Target, an SseB family protein from Micrococcales: MTEVNAGALEDAGDGAAARPGASASHEDAPAPSETDRLAAQVTGPEDQVGMTALWRLTMGLDHWWFVAVGEQGNESPAAAEIEGQLMLLTFTNSERARDFAVQQEMIAATDDLNAIALPPAEVVASSGSYLSASIAGLMFDPHISGFFIPSEQLPVVWDAVTSTRDTDEDDD

Starting binder, a 73-residue minibinder: PRLVFVAFEGEFPPFAVLSDAENKDPDEARRRKRRRSSRVSAAVLLRIDREDMSPEERARYEWFRQWARRFAQ

Computed backbone of the complex, before any changes:
């Protein structure tokens, strides 16, 4: 028996929604995300449990999403300057990328969004080039939680949060 | 918001640009579409206008910055 709640909670918290693994999110508005809940539960920079949970979930997403900007056929992922630092804008799902793009008037609400979806592993694997391009880090869901990671920490955090399940590294 | 053009010559992973319809099944769309070469020649920078960050918002920003810096240790 599945109970649908119009509120934010039905994705993971209520009795009917206590079954994990069926779908990553529900179609509620605003569509609650587990990353929002985990980000809100972090109590400070020393909260290793909360931070680890947030990044394990984030690195475990199927895709990270980006807004594609620029001339057709020659697009790039959107970046922004925040507190004097250049951040690659990253989204935990496509709906959030769309909401951001509409909010920032990059597109009208009736326009089609041009987006990029990539597995997190591929984004992390290219992290060396972000710093050389002066990208200080990735900011996730900047219009909601705005959590972020410095470019140089992407592979370190990836290894830390994925290696707890996959400790047998080969010699590659 | 302020637009700043940034010349970005680094490698970003090969990607395809997806429409709203394709976002419903991005892996299928990525398989069908030819991915572009790994070079990206330009990016359009949008300035996120958070000119009035509250002290709480700034503190949270610093939390993530500090934690990530220490996590590898």
């Amino acid at each position: 028996m599945t109970e649908v709640n119009a509120g934010a909670l039905e994705d993971a918290g209520d009795g009917a929604a206590a079954r994990p693994g069926a779908s990553a999110s529900h179609e509620d508005a605003p569509a609650p995300s587990e990353t929002d809940r985990l980000a809100a539960q972090v109590t400070g920079p020393e909260d290793q449990v909360g931070m680890t949970a947030l990044w394990r979930l984030t690195m475990g997403l199927d895709h990270w999403w980006f807004v594609a900007v620029g001339e057709q056929g020659n697009e790039s992922p959107a970046a922004a300057e925040i507190e004097g630092q250049l951040m690659l804008l990253t989204f935990t799902n496509s709906e959030r990328a769309r909401d951001f793009a509409v909010q920032q008037e990059m597109i009208a609400a009736t326009d089609d969004l041009n987006a990029i979806a990539l597995p997190p592993a591929e984004v992390v694997a290219s992290s060396g080039s972000y710093l050389s391009a002066s990208i200080a880090g990735l900011m996730f869901d900047p219009h909601i939680s705005g959590f972020f990671i410095p470019s140089e920490q992407l592979p370190v955090v990836w290894d830390a949060v994925t290696s707890t399940r996959d400790t047998d590294e080969d010699d590659d | 918001p302020r637009l700043v053009f940034v010349a970005f010559e680094g490698e970003f992973p090969p990607f395809a640009v997806l429409s709203d319809a394709e976002n419903k099944d991005p892996d299928e769309a990525r398989r069908r579409k030819r991915r572009r070469s790994s070079r990206v020649s330009a990016a359009v920078l949008l300035r996120i206008d958070r000119e009035d960050m509250s002290p709480e918002e700034r503190a949270r920003y610093e939390w993530f910055r500090q934690w990530a810096r220490r996590f590898a240790q």

The site is broad. The binder's early loop lies by target Leu118 and Tyr130, its third strand runs beside target Ala79 to Glu81, and its last helix reaches target Met51, Phe148 and Val157. All structures here are computer models, and every effect on binding is predicted from them, not measured.

## Round 1

Does F64W + A68R make a stronger binder, a weaker one, or no difference?

Prediction: no real difference, so the start remains the working design. In the last helix, Trp64 keeps target Phe148 but leaves Met51, Leu54 and Phe147. Arg68 trades target Pro150 and Gln153 for a backbone hydrogen bond to Ala136, which may compensate.

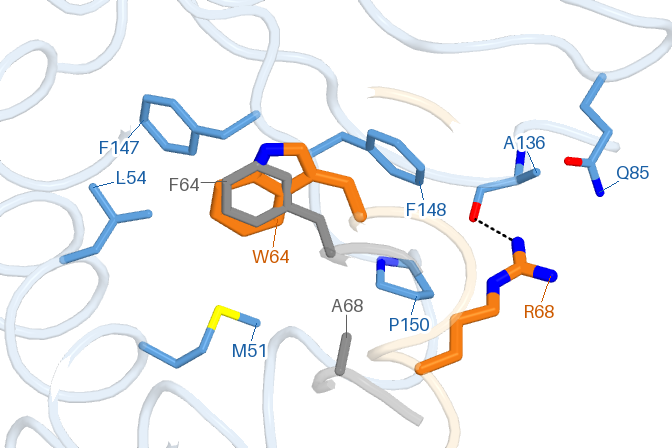
F64W + A68R near target Met51, Ala136 and Phe148, with old side chains gray, new ones orange and target residues blue. Each close-up shows one of several predicted models, with close polar atoms joined by dashes; a bond that most other predictions lack is treated as absent in the text.

## Round 2

Is D20Q + R65K likely to harm binding?

Prediction: no, likely neutral. In the first helix, Gln20 turns a salt bridge with target Arg98 into a hydrogen bond, but also removes a negative charge beside target Asp112. These effects may cancel. Lys65 touches target Phe148 as arginine does.

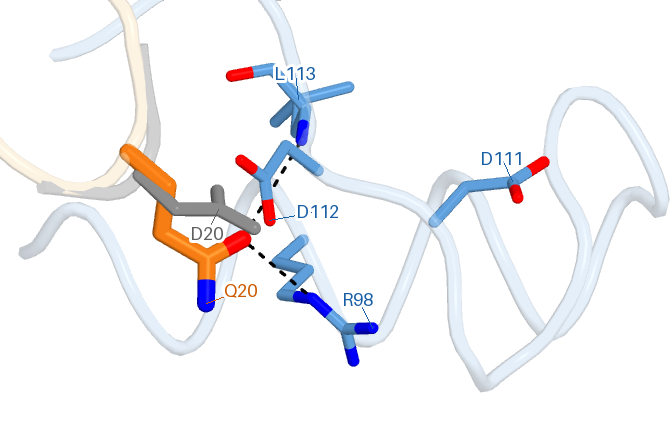
D20Q beside target Arg98 and Asp112.

## Round 3

Does D20W + L46E leave binding intact?

Prediction: no, it impairs binding severely, and no reliable pose emerges. Tryptophan may crowd the spot by target Arg98, while glutamate puts a charge where the third strand's Leu46 meets target Met106. Either could be responsible.

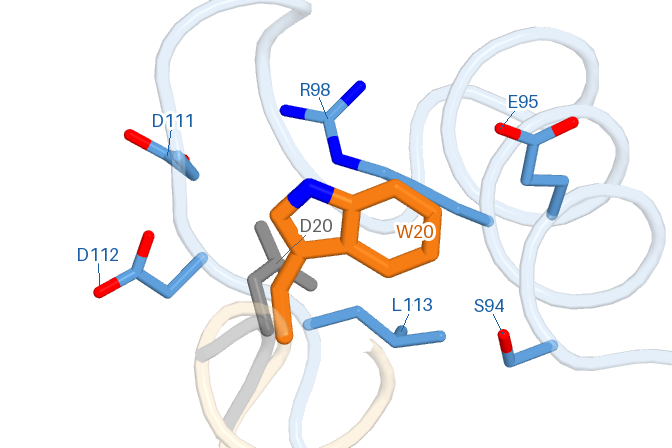
D20W near target Arg98, Asp112 and Leu113.

## Round 4

Does P13D impair binding?

Prediction: yes, severely. Binder Pro13 sits in a loop against target Leu118, Glu122 and Ser126. The model cannot place the variant confidently, but aspartate plausibly loosens the loop and repels Glu122.

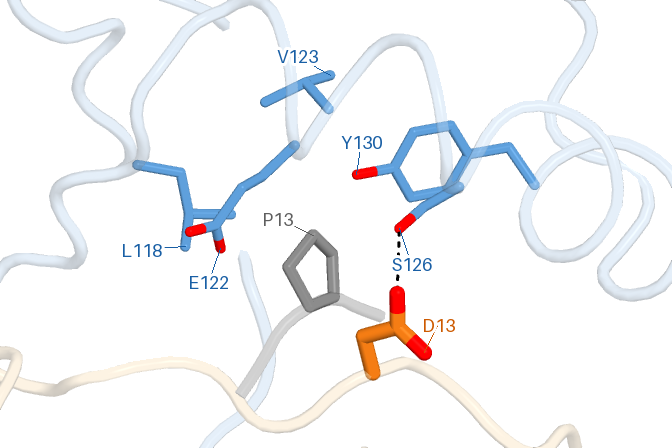
P13D beside target Leu118, Glu122 and Ser126.

## Round 5

Where does F12I + D20P + R30I belong: stronger, weaker or unchanged?

Prediction: essentially unchanged. Ile12 gives up the loop's contacts with target Phe66, Pro77, Leu118 and Tyr130, while Pro20 and Ile30 lose salt bridges to target Arg98 and Glu122. Binder Arg34 picks up Glu122 and new backbone bonds form, perhaps offsetting the losses.

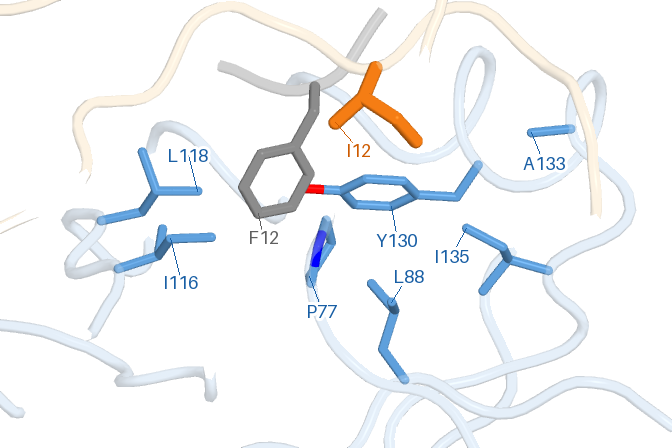
F12I near target Pro77, Leu118 and Tyr130.

## Round 6

Is F15L + R36Q + F71H likely to be harmful?

Prediction: yes, very harmful, leaving no dependable pose. The substitutions shrink a loop contact with target Ile116, remove the charge paired with target Glu75, and put a polar ring by target Val157 and Ala160. Their shares cannot be separated.

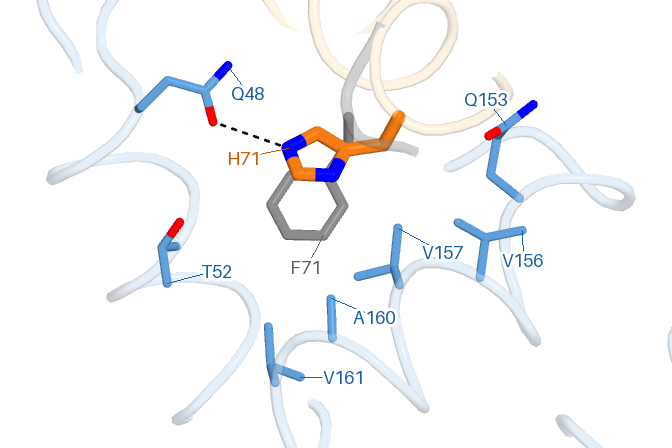
F71H near target Val156, Val157 and Ala160.

## Round 7

Does binding survive G10F + V44A?

Prediction: yes, and it improves, so this becomes the working design. Gly10, in the first strand, only grazes target Ser129, whereas Phe10 reaches target Pro77, Tyr130, Ala133 and Ile135. Ala44 still touches target Val69. Covering that hydrophobic patch is the likelier cause, though neither substitution is tested alone.

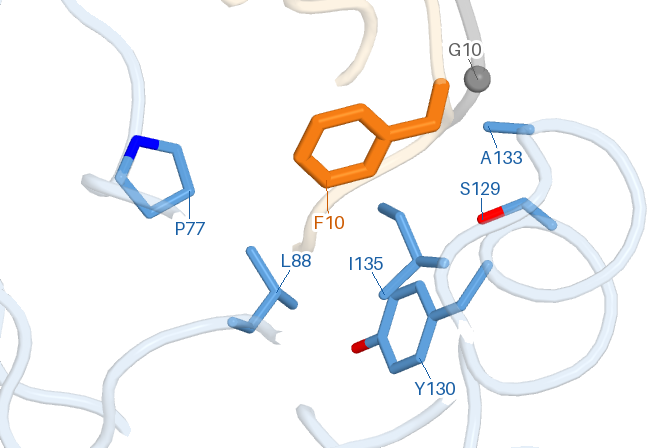
G10F among target Pro77, Tyr130, Ala133 and Ile135.

## Round 8

Does N23Q + Y61L weaken binding?

Prediction: no, it strengthens binding, and both are kept. In the first helix, the longer Gln23 retains target Trp65 and Ser94, adding Ala115 and a hydrogen bond to the Leu113 backbone. Leu61, in the last helix, holds target Met87 and Phe148 but drops Met139. Either may contribute.

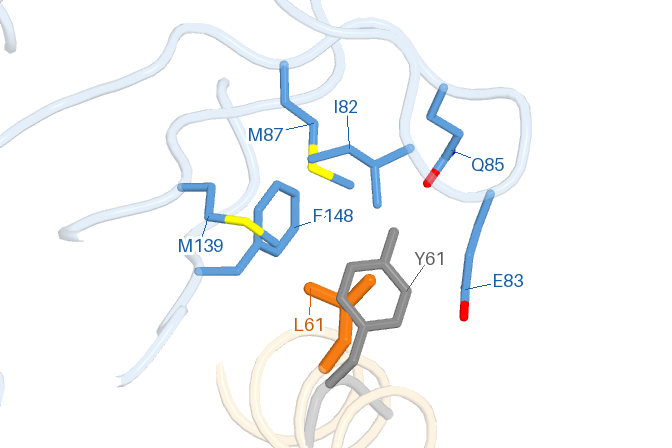
Y61L beside target Met87, Met139 and Phe148.

## Round 9

Would you sort D20N as stronger, weaker or no change?

Prediction: no change, and Asp20 stays. Asparagine loses the salt bridge to target Arg98 but hydrogen-bonds to target Asp112, previously a like-charged neighbor. As in round 2, the trade looks even.

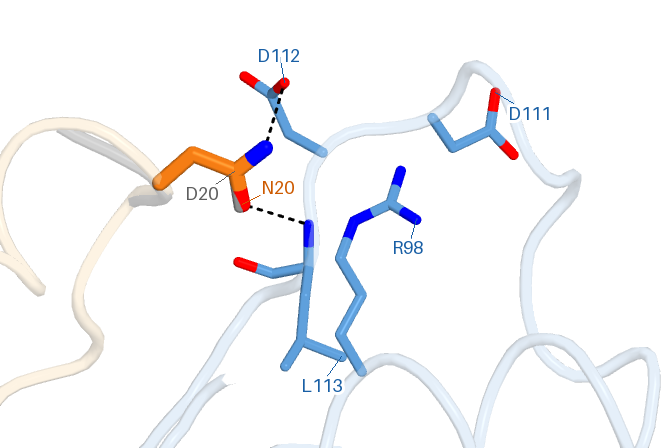
D20N near target Arg98 and Asp112.

## Round 10

Is P13L + A16L + R70M likely to hurt binding?

Prediction: yes, badly. Leu13 keeps target Leu118 and Glu122 but loses Val123 and Ser126. Binder positions 16 and 70 hardly reach the target before or after. Together with round 4, this suggests that proline's compact, rigid shape matters, although here it is not changed alone.

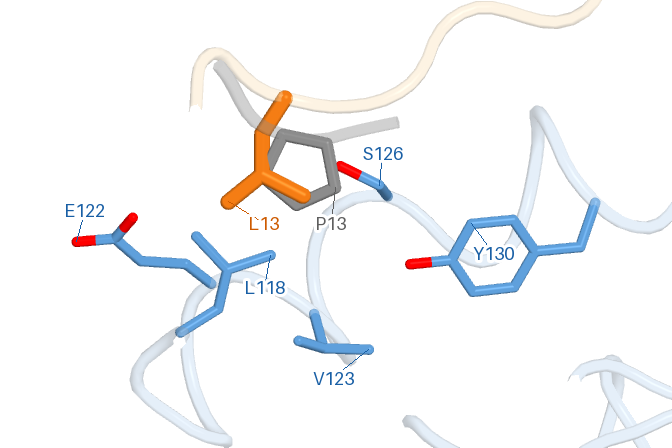
P13L near target Leu118, Glu122, Val123 and Ser126.

## Round 11

Does E57Q leave binding intact?

Prediction: yes, and it improves it, so Gln57 is carried forward. Neither residue makes a steady target contact from the last helix in this comparison, so direct contacts do not explain the gain. Removing a negative charge may help near an acidic surface, and binder Val-sized or larger side chains are not involved in the substitution. Nearby, binder Ile48 and Arg50 gain a backbone bond and a salt bridge, respectively, with target Glu83.

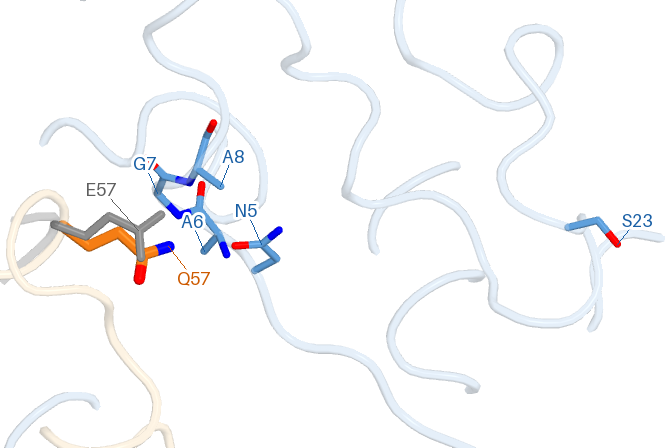
E57Q with target Asn5, Ala6, Gly7 and Ala8.

## Round 12

Does F10V + Q23L + A43S impair binding?

Prediction: yes, binding is impaired. Val10 no longer reaches target Pro77, Leu88 or Ser129, and Leu23 cannot hydrogen-bond to the backbone of target Leu113. Ser43, like alanine, only brushes the target. Undoing contacts gained in rounds 7 and 8 probably accounts for the decline.

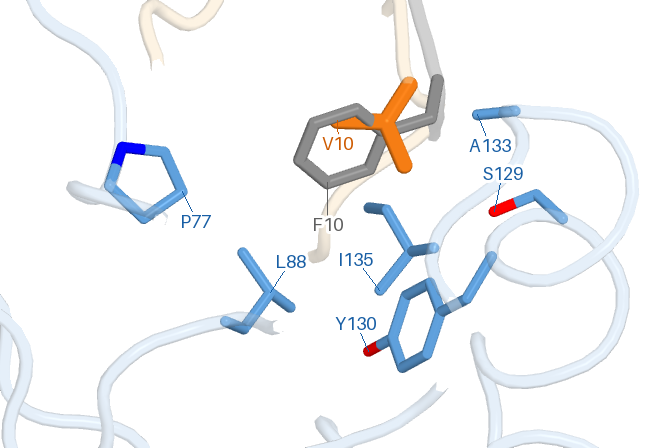
F10V near target Pro77, Leu88 and Tyr130.

## Round 13

Is the binder with E9R + F15Y + A68L stronger, weaker or the same?

Prediction: weaker. Position 9 stays peripheral, Tyr15 adds a hydrogen bond to the backbone of target Glu75, and Leu68 adds target Ile149. Yet binder Phe10 loses target Pro77, and binder Trp67 loses target Val157. The new bulk may displace useful neighbors.

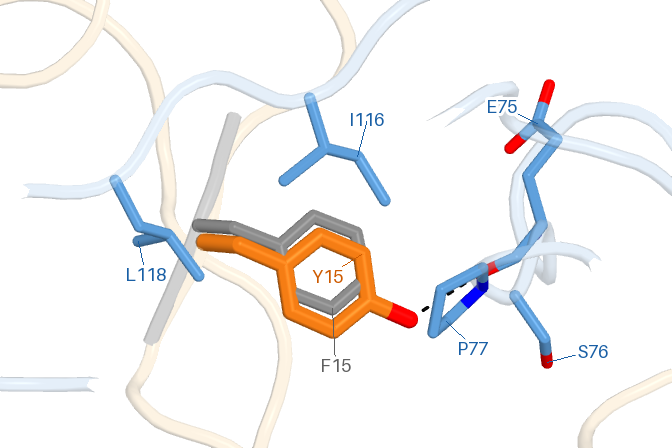
F15Y beside target Glu75, Ile116 and Leu118.

## Round 14

Is V6I + E11P + L46Q likely to be detrimental?

Prediction: yes, likely harmful. Ile6 gains target Ala79, and Pro11 shifts a backbone bond from target Ser129 to Ser126. Gln46 loses leucine's contacts with target Ala80 and Phe100 and its backbone pairing with Glu81. As in round 3, a polar residue at 46 is a suspect.

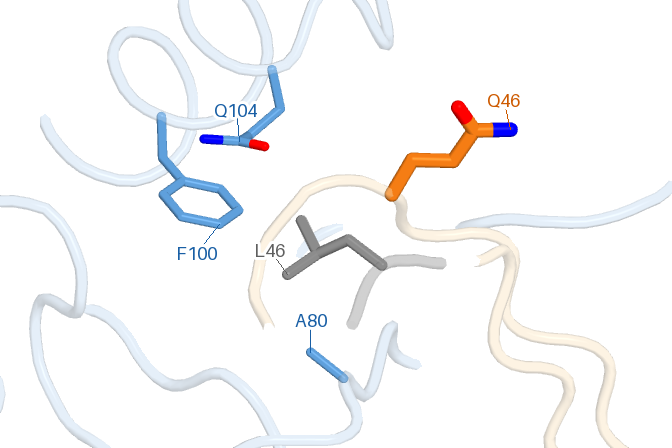
L46Q near target Ala80, Phe100 and Gln104.

## Round 15

Is binding preserved with F64I + A68L?

Prediction: no, it is impaired. Ile64 leaves target Met51, Leu54 and Phe147 for Met139, keeping Phe148. Leu68 moves from target Pro150 and Gln153 to Gln85 and Phe148, suggesting a shifted helix. Trp64 loses the same contacts in round 1 without a predicted penalty, so that loss alone is an incomplete explanation.

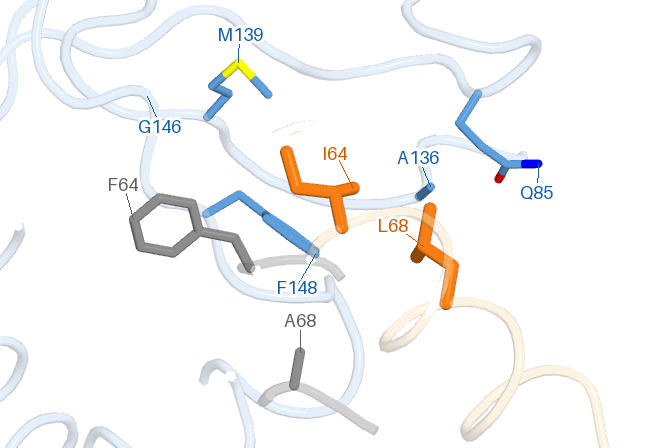
F64I + A68L near target Gln85, Met139 and Phe148, with the old binder laid onto the new pose.

## Round 16

Does A43L + L45V + I48V impair binding?

Prediction: no, it improves binding, and all three join the working design. In the second strand, Ala43 scarcely meets the target, but Leu43 rests against target Val69 and Ser76 and pairs its backbone with Ala79. Val45 and Val48 preserve their predecessors' contacts, making Leu43 the likeliest contributor.

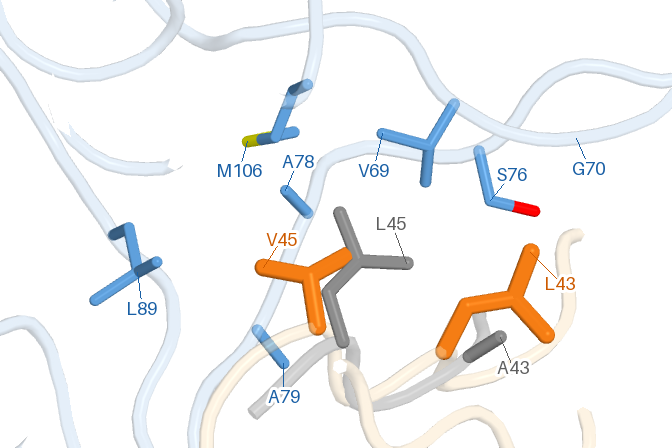
L45V + A43L near target Val69, Ser76, Ala79 and Met106.

## Round 17

Which bin takes L3W + D52E: stronger, weaker or no change?

Prediction: no change, so neither is kept. Trp3 reaches target Ala78, Phe100, Gln104 and Met106, where leucine has no steady contact, while position 52 remains uninvolved. Binder Leu46 loses target Gln104, but the contacts do not fully explain the absence of a gain.

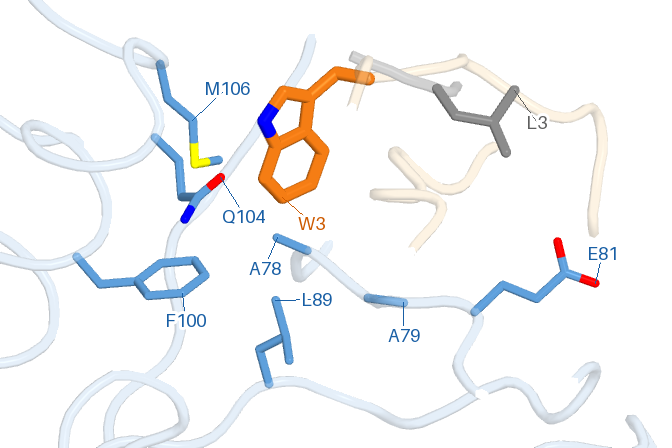
L3W near target Ala78, Phe100, Gln104 and Met106.

## What the target wants

The best design comes from round 16 and carries G10F + N23Q + A43L + V44A + L45V + I48V + E57Q + Y61L. It is predicted to bind far better than the start, with a confidently modelled interface.

Final binder: PRLVFVAFEFEFPPFAVLSDAEQKDPDEARRRKRRRSSRVSALAVLRVDREDMSPEQRARLEWFRQWARRFAQ

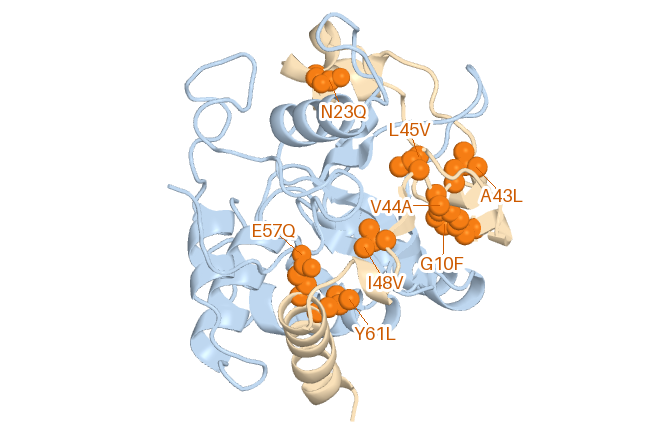
The final complex, target pale blue and binder pale orange, with side chains that differ from the start as orange spheres.

The predictions favor a large aromatic at binder position 10, against target Tyr130 and Ile135, and proline at 13, beside target Leu118. They favor a hydrogen-bonding glutamine at 23 and a neutral one at 57. Hydrophobic residues at 43, 45, 46 and 48 suit the stretch that pairs with the backbone of target Ala79 to Glu83. In the last helix, Leu61 and the aromatics Trp63, Phe64, Trp67 and Phe71 cover a largely nonpolar surface. Binder position 20 is more forgiving, accepting aspartate, asparagine, glutamine or proline.

The predictions argue against replacing Pro13 and, less certainly, against polar residues at 46 or leucine at 68. Most of these preferences come from combined substitutions, so the credit given to individual positions remains an inference.